# Designing a minibinder for a putative pre-16S rRNA nuclease

How can one small protein match a surface that mixes greasy side chains, charges of both signs and exposed backbone? Nonpolar groups favor burial, while polar groups need partners to replace the water they lose. That is the problem posed by this site on a putative pre-16S rRNA nuclease from Eubacteriales. All structures and binding effects here are computed, not measured.

Target sequence: MIYIGFDYGDKRTGVAISDASAFLAGGLCTITMPSMTRTAEEAVRLAKKHGAEEAVVGLPLNMDGTEGARAATAHAFGDMLLKLSDGAIKAVHYCDERLSTVEAHGILSFSNVHSKKRKKVIDTLSAELILQYFLDERRKNK

Starting binder, 90 residues: MSEMEKQLQAINDHLEESKEIAKKIKSRKQALDTIASIRKKAVILFHNYHLAIVDSEDDPEAVKEGYKIMRERRQDFINLFKEIMKMEFN

Modelled complex:
């Protein structure tokens, strides 16, 4: 089964996709839209285009592990994915996006950003790590 | 050695090390833990290789070849994981 992962943001949403055997996440693109509704419409289009059946949405928890306004926004986005997909997305999972913060910062400090294409790749990293953590944990539980 | 070649070598080295680690797996729990460990490092290495590919944007043929190789190496890891998942223990 193919999973699609999202790091939802106000202006930019990072997107990652898995292989059909759900072993490896890889960065797909960045959605740049003016609203959550427009972002979710594009997210559903990408999920259908790439044959993803389930979605994983990053859950931005407070440092103490509690949910705040940002987590409520992530849940709203996931609810909108289900609604707009009209059954194409069968489930939405939420994944603590803070679990790899140290690893993400290490990767991001690798080299200078000098091009728009490089920035696009960097922008997908959070979604890649969110999705990869989900795939790892799901494999352990099966 | 170019940055693309350096980052590809890192992927190839990890793949070979992963194949050697796979030979030492002795339980289902170890198989799952090993796959997770290999995947975590592989994601980082593929991200770094992807950055090296886009840094070569002034050479479209190198970019095309880089993406082809990246897909092939991703499939090599996926095939390794399938092999590990098929292992029988006890």
């Amino acid at each position: 089964m193919i999973y699609i992962g999202f790091d939802y943001g106000d202006k930019r949403t990072g997107v990652a996709i898995s292989d059909a055997s759900a072993f490896l996440a890889g960065g797909l693109c960045t959605i740049t839209m003016p609203s959550m509704t427009r972002t979710a419409e594009e997210a559903v289009r990408l999920a259908k285009k790439h044959g993803a059946e389930e979605a994983v949405v990053g859950l931005p928890l407070n440092m103490d592990g509690t949910e705040g306004a940002r987590a409520a926004t992530a849940h709203a986005f996931g609810d909108m994915l289900l609604k707009l997909s009209d059954g194409a997305i069968k489930a939405v999972h939420y994944c603590d996006e803070r679990l790899s913060t140290v690893e993400a910062h290490g990767i991001l400090s690798f080299s200078n950003v000098h091009s728009k294409k490089r920035k696009k790749v960097i922008d997908t990293l959070s979604a890649e790590l969110i999705l990869q953590y989900f795939l790892d944990e799901r494999r352990k539980n099966k | 050695m170019s940055e693309m070649e350096k980052q590809l070598q890192a992927i190839n080295d990890h793949l070979e090390e992963s194949k050697e680690i796979a030979k030492k797996i002795k339980s289902r729990k170890q198989a799952l833990d090993t796959i997770a460990s290999i995947r975590k490092k592989a994601v980082i290495l593929f991200h770094n290789y992807h950055l090296a590919i886009v840094d070569s944007e002034d050479d479209p043929e190198a970019v095309k070849e880089g993406y082809k190789i990246m897909r092939e190496r991703r499939q090599d890891f996926i095939n390794l994981f399938k092999e590990i998942m098929k292992m029988e223990f006890n």

Each variant is made from the best design so far, called the reference, and compared with it. Edited residues always belong to the binder.

## R39->Y and R74->I

R39, on binder helix 2, forms a salt bridge with target D136. R74, on helix 3, hydrogen-bonds to the backbone of target L24 and A25. For predicted binding, is this variant an upgrade or a downgrade?

Result: A large downgrade, with no reliable pose. Neither replacement reproduces arginine's charge and multiple hydrogen-bond donors, which may explain the loss.

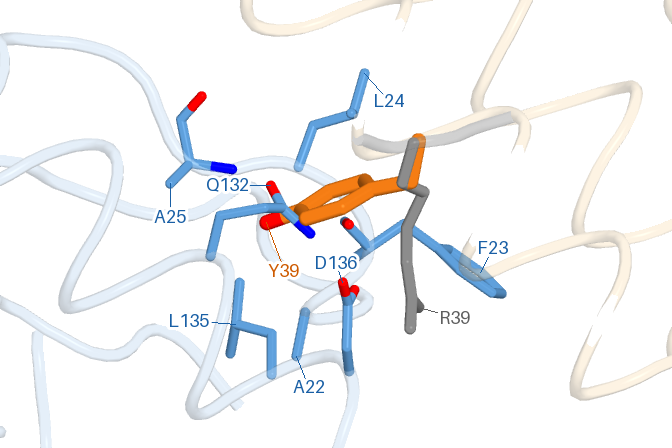
R39->Y overlaid on the reference pose near target F23, Q132 and D136, with the old side chain gray, the new orange and the target's residues blue. Here and below, any dashes link polar atoms that lie close in one sampled model; only those that persist from model to model count as bonds in the text.

## E3->Q and I78->M

E3, on helix 1, has no lasting target contact; I78, on helix 3, rests against target D19. What is the computed verdict?

Result: Detrimental, and the binder's placement is uncertain. Flexible methionine may fit less well than branched isoleucine, though E3->Q could contribute.

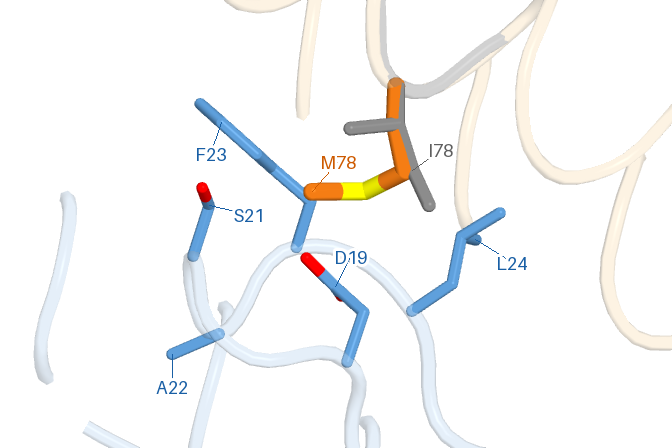
I78->M overlaid on the reference pose near target D19, F23 and L24.

## H47->L and D55->Y

On helix 2, H47 touches target I107, V121 and L125, while D55 pairs with target R118. Keep or toss, binding-wise?

Result: Either. Predicted binding is about the same, so the reference stays. The binder shifts: L47 meets target I107 and L129, and Y55 meets target K117. New packing, including binder R74 against target A25 and G26, may offset the lost salt bridge.

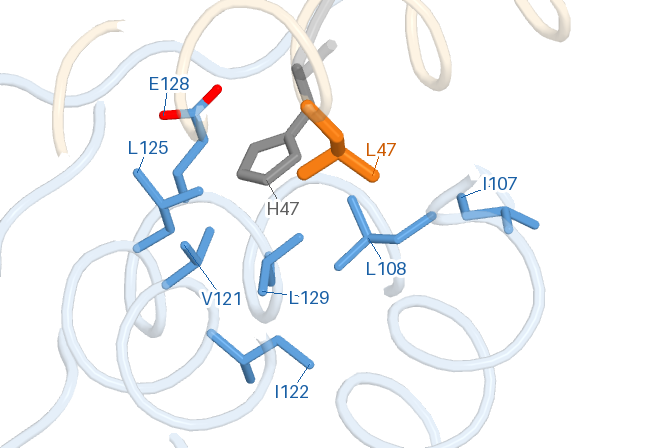
H47->L among target I107, L125 and L129.

## R39->W and F81->W

Binder R39 and F81 both lie against target F23 and L24, and R39 also reaches target Q132 and D136. Would you expect these edits to loosen the hold?

Result: Yes, the predicted hold loosens, and no dependable pose emerges. Two tryptophans may crowd the same target loop, and neither can form a salt bridge.

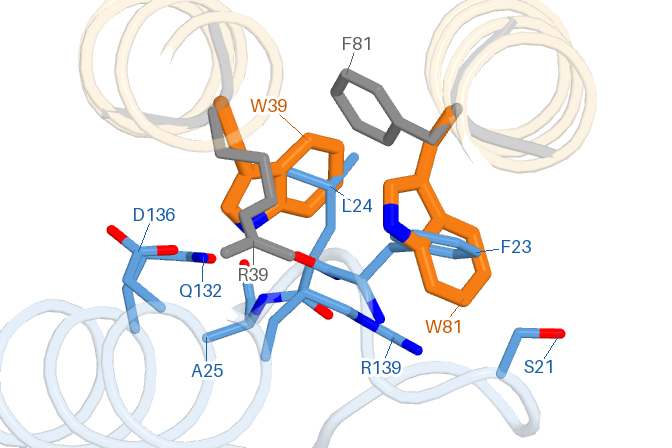
R39->W and F81->W overlaid on the reference pose near target F23, L24 and D136.

## L51->F and R74->L

L51, on helix 2, nestles against target R118, V121 and I122; R74 bonds to the target's backbone. Upgrade or downgrade?

Result: A large predicted downgrade, leaving the new contacts unknown. Leucine's side chain cannot donate hydrogen bonds, and phenylalanine may be too bulky at 51.

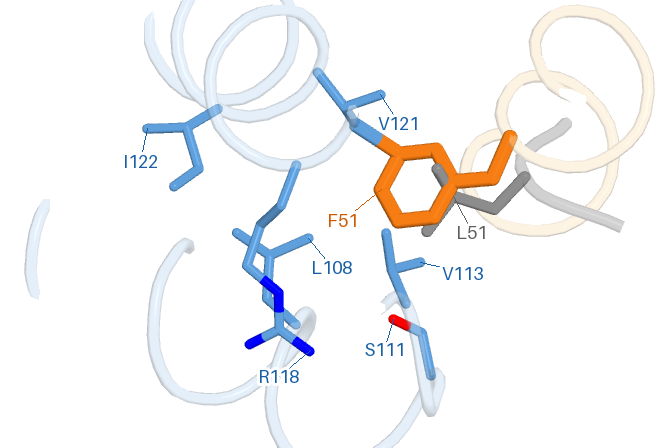
L51->F beside target R118, V121 and I122.

## A42->F and R74->Y

A42, on helix 2, only grazes target L24, which R74 both leans on and hydrogen-bonds to. Verdict on two aromatic rings here?

Result: Detrimental to predicted binding, with no clear pose. Added nonpolar surface apparently fails to make up for arginine's backbone bonds.

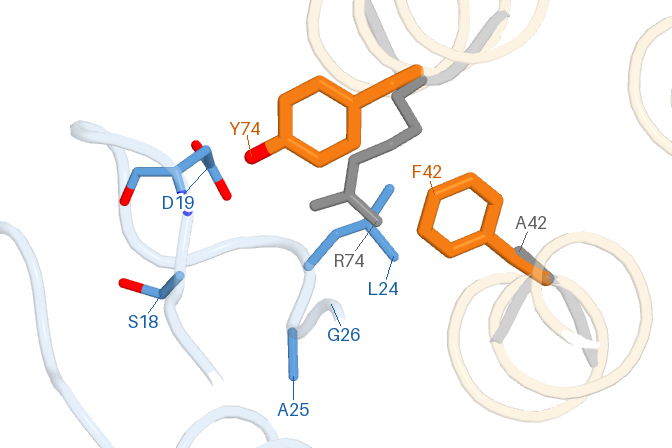
R74->Y and A42->F overlaid on the reference pose near target L24, A25 and G26.

## H47->N and I78->W

Binder H47 covers target I107, V121 and L125, and I78 touches target D19. Keep or toss?

Result: Toss; predicted binding worsens. The pose is unresolved, but asparagine may cover the greasy patch poorly, and tryptophan may need too much room.

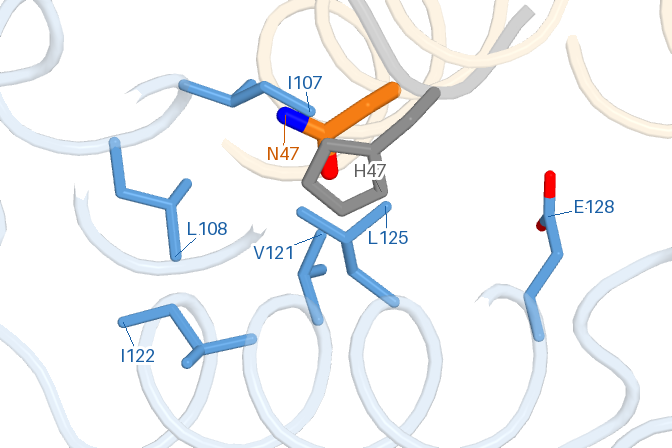
H47->N near target I107, V121 and L125.

## V54->I and R74->L

V54, late in helix 2, contacts target K117, R118 and V121; R74 holds the backbone of target L24 and A25. Would you expect a looser grip?

Result: Yes, the predicted grip is much looser, with no settled pose. R74->L now accompanies large losses with different partner edits, suggesting that its missing hydrogen bonds matter.

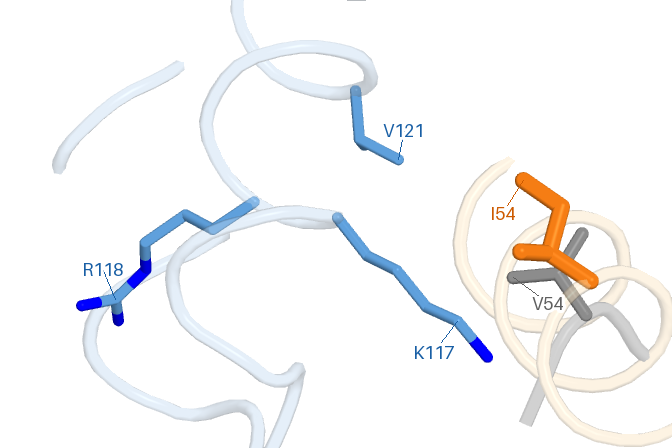
V54->I beside target K117, R118 and V121.

## V54->W and D55->Y

Binder V54 sits against target K117, R118 and V121, and D55 forms a salt bridge with that arginine. Is this variant an upgrade or a downgrade?

Result: A predicted downgrade, without a trustworthy pose. D55->Y is tolerated alongside H47->L, so tryptophan's bulk is a suspect, though the combination could be responsible.

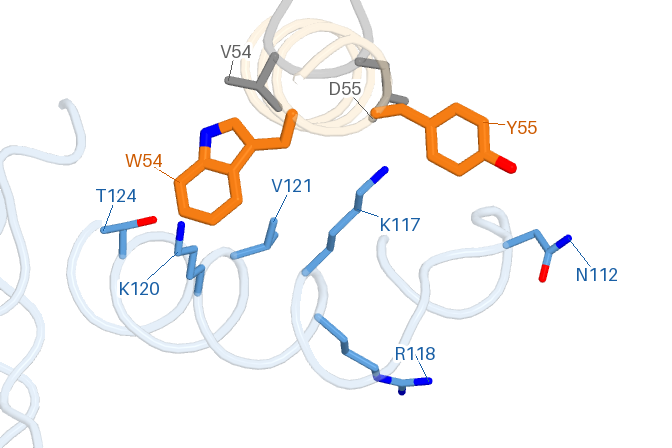
V54->W and D55->Y near target K117, R118 and V121.

## L32->N and R74->I

L32, early in helix 2, lies against target R139; R74 bonds to target L24 and A25. Verdict on this pair?

Result: Strongly detrimental in the prediction, which cannot place the binder reliably. Isoleucine cannot supply R74's bonds, and asparagine probably suits the target arginine's hydrocarbon stem less well than leucine.

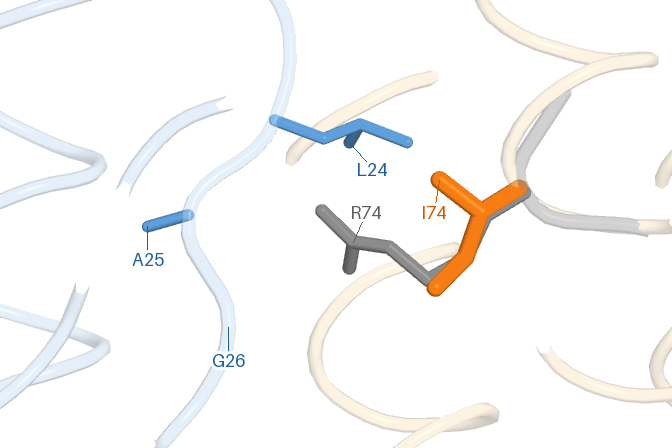
R74->I overlaid on the reference pose near target L24, A25 and G26.

## K40->R and H50->Q

On helix 2, K40 brushes target D136 and H50 touches target V121. Keep or toss, binding-wise?

Result: Keep; predicted binding improves, and both edits enter the reference. Q50 still touches target V121, while R40 skims target E103 and D136. Arginine's broad charged tip may suit those acids, but such small contact changes do not clearly explain the gain.

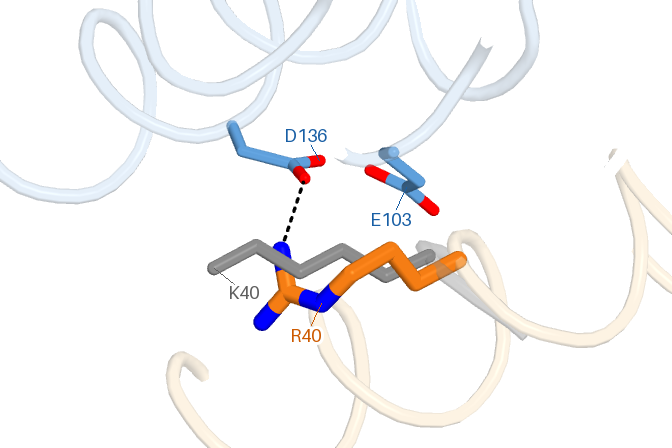
K40->R near target E103 and D136.

## L51->Q and V54->L

Binder L51 and V54 share target R118 and V121, with V54 also reaching target K117. Would you expect these edits to loosen the hold?

Result: Yes, the computed hold loosens greatly, and the pose becomes uncertain. Glutamine puts a polar amide against nonpolar surface, a likely cost, and the larger leucine may fit poorly at 54.

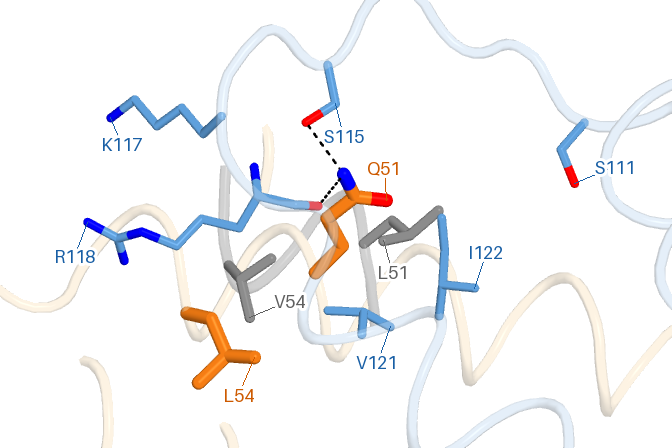
L51->Q and V54->L beside target K117, R118 and V121.

## I78->K and K82->H

In the current reference, I78 contacts target D19, F23 and L24, and its helix 3 neighbor K82 touches target F23. Upgrade or downgrade?

Result: A large predicted downgrade, with no convincing pose. Lysine at 78 could in principle pair with target D19, but lost nonpolar packing on this loop may outweigh any attraction.

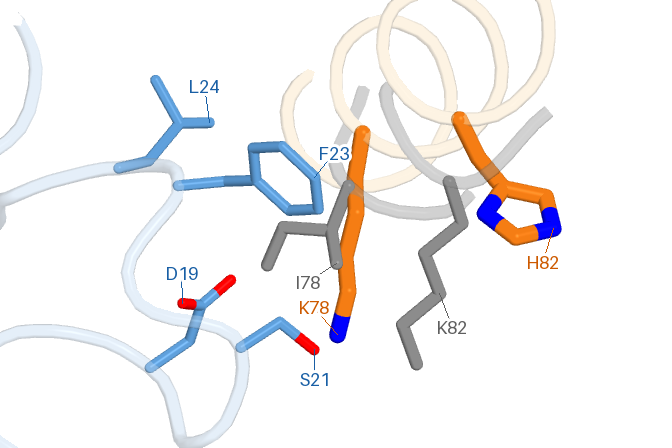
I78->K and K82->H near target D19, F23 and L24.

## A36->L and R39->H

Binder A36 lightly touches target D136, the salt-bridge partner of binder R39. What is the verdict?

Result: Strongly detrimental to predicted binding; the new contacts cannot be assigned. Mostly neutral histidine probably gives up the salt bridge, while leucine may crowd the acid.

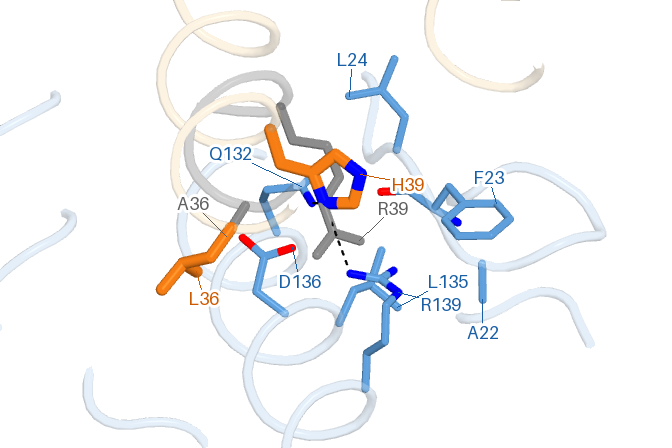
R39->H and A36->L near target Q132, D136 and R139.

## R40->K and L51->I

Binder R40 skims target E103 and D136, while L51 rests on target R118 and V121. Keep or toss?

Result: Toss; modelled binding worsens. K40 grazes only target E103, I51 keeps the same partners, and binder M85 loses contact with target R139. Giving up arginine's reach or changing leucine's branching could each be the cost.

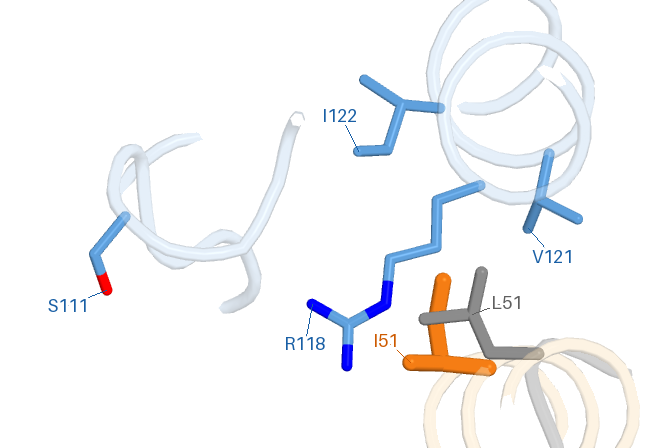
L51->I beside target R118, V121 and I122.

## D55->T and F81->A

Binder D55 pairs with target R118, and F81 lies against target F23. Would you expect the hold to loosen?

Result: Yes, it is predicted to loosen sharply, with no firm pose. Removing a charge and an aromatic ring probably weakens two separate parts of the interface.

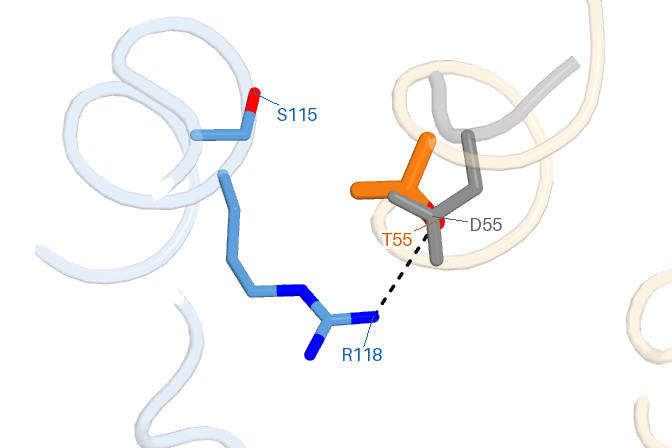
D55->T near target S115 and R118.

## S18->A and R39->S

S18, on helix 1, has no regular target partner. R39 touches target F23, L24 and Q132 and pairs with target D136, close to the positive target R139. Upgrade or downgrade?

Result: A large predicted upgrade, and both edits join the reference. S39 hydrogen-bonds to target Q132 and D136. Binder D33 gains a salt bridge to target K140, which binder L32 now also touches, and binder I35 meets target R139. Binder V54 loses its packing with target V121, as does binder E57 with target K117. Serine plausibly relieves crowding and charge repulsion, letting this end of helix 2 settle closer; alanine may also stabilize helix 1.

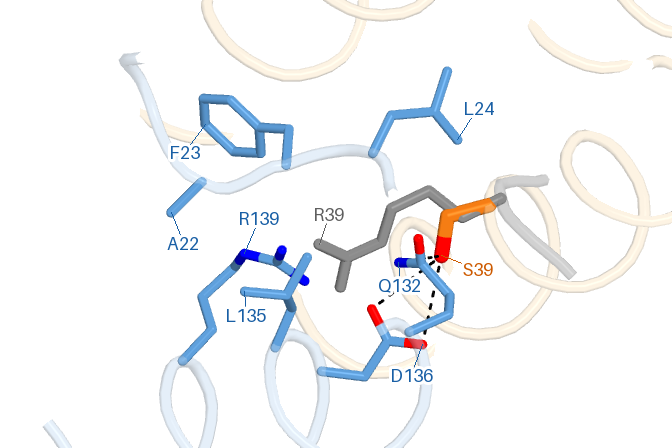
R39->S near target Q132, D136 and R139.

## L51->Q and R74->I

Binder L51 fits against target R118, V121 and I122, and R74 still bonds to the backbone of target L24 and A25. Verdict?

Result: Strongly detrimental by computation, with the pose in doubt. The likely problem is a double mismatch: a polar group facing greasy surface and a greasy group facing polar backbone.

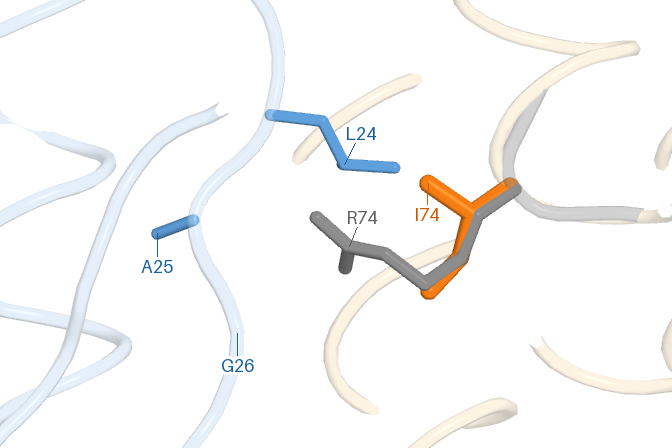
R74->I overlaid on the reference pose beside target L24, A25 and G26.

## E17->K and S39->R

E17, on helix 1, makes no consistent target contact; S39 hydrogen-bonds to target Q132 and D136. Keep or toss?

Result: Toss; predicted binding worsens greatly. K17 finds no steady partner. R39 regains its salt bridge to target D136 and its backbone bond to target F23, but again sits near target R139. Binder D33, I35 and V43 lose their contacts with target K140, R139 and A25, respectively. This reversal suggests that position 39 drives the earlier gain, although neither variant changes it alone.

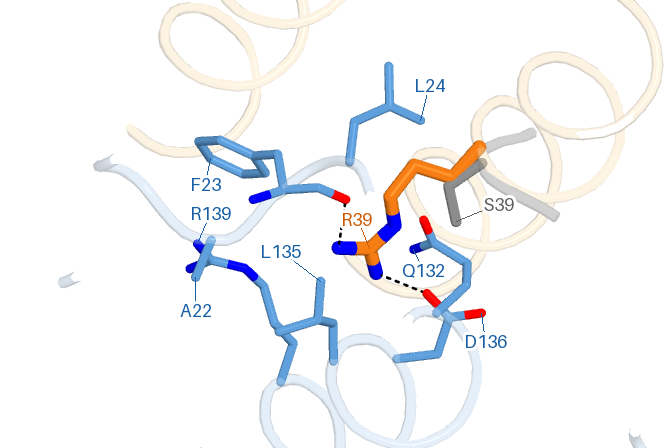
S39->R near target F23, D136 and R139.

## Which design comes out ahead?

The best design carries S18->A, R39->S, K40->R and H50->Q. It is predicted to bind far better than the start, with a confidently modelled interface.

Final sequence: MSEMEKQLQAINDHLEEAKEIAKKIKSRKQALDTIASISRKAVILFHNYQLAIVDSEDDPEAVKEGYKIMRERRQDFINLFKEIMKMEFN

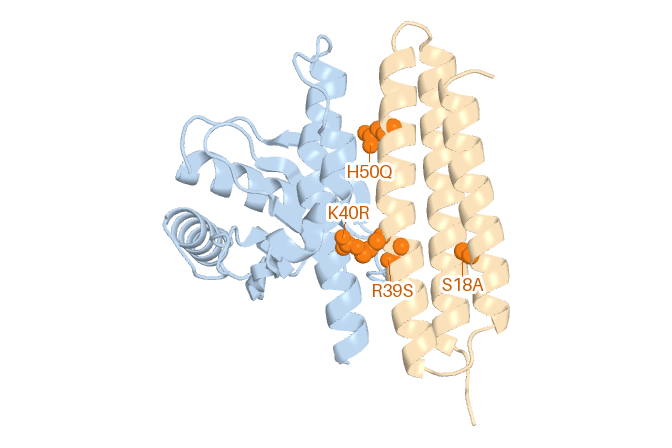
The final complex, with the target pale blue, the binder pale orange and side chains that differ from the start as orange spheres.

## What does this target want from a binder?

The predictions favor two packing regions supported by polar contacts, though paired edits make each position's role an inference. Binder I35, I78, F81 and M85 supply nonpolar side chains around target F23. Binder H47, L51 and V54 cover the helical surface around target V121, where medium-sized side chains appear to fit, and H47 also hydrogen-bonds to target E128.

For polar contacts, the predictions favor arginine at binder position 74, bonding to the backbone of target L24 and A25, and a small serine at 39, bonding to target Q132 and D136. Opposite charges complete the interface: binder D33, R40, D55 and E57 pair with target K140, E103, R118 and K117, respectively.

The predictions discourage replacing binder R74, making 51 polar, stripping the ring from 81 or adding tryptophan bulk at 39, 54, 78 or 81. They also disfavor a long positive side chain at 39, beside target R139, where even a salt bridge seems to cost more than it returns.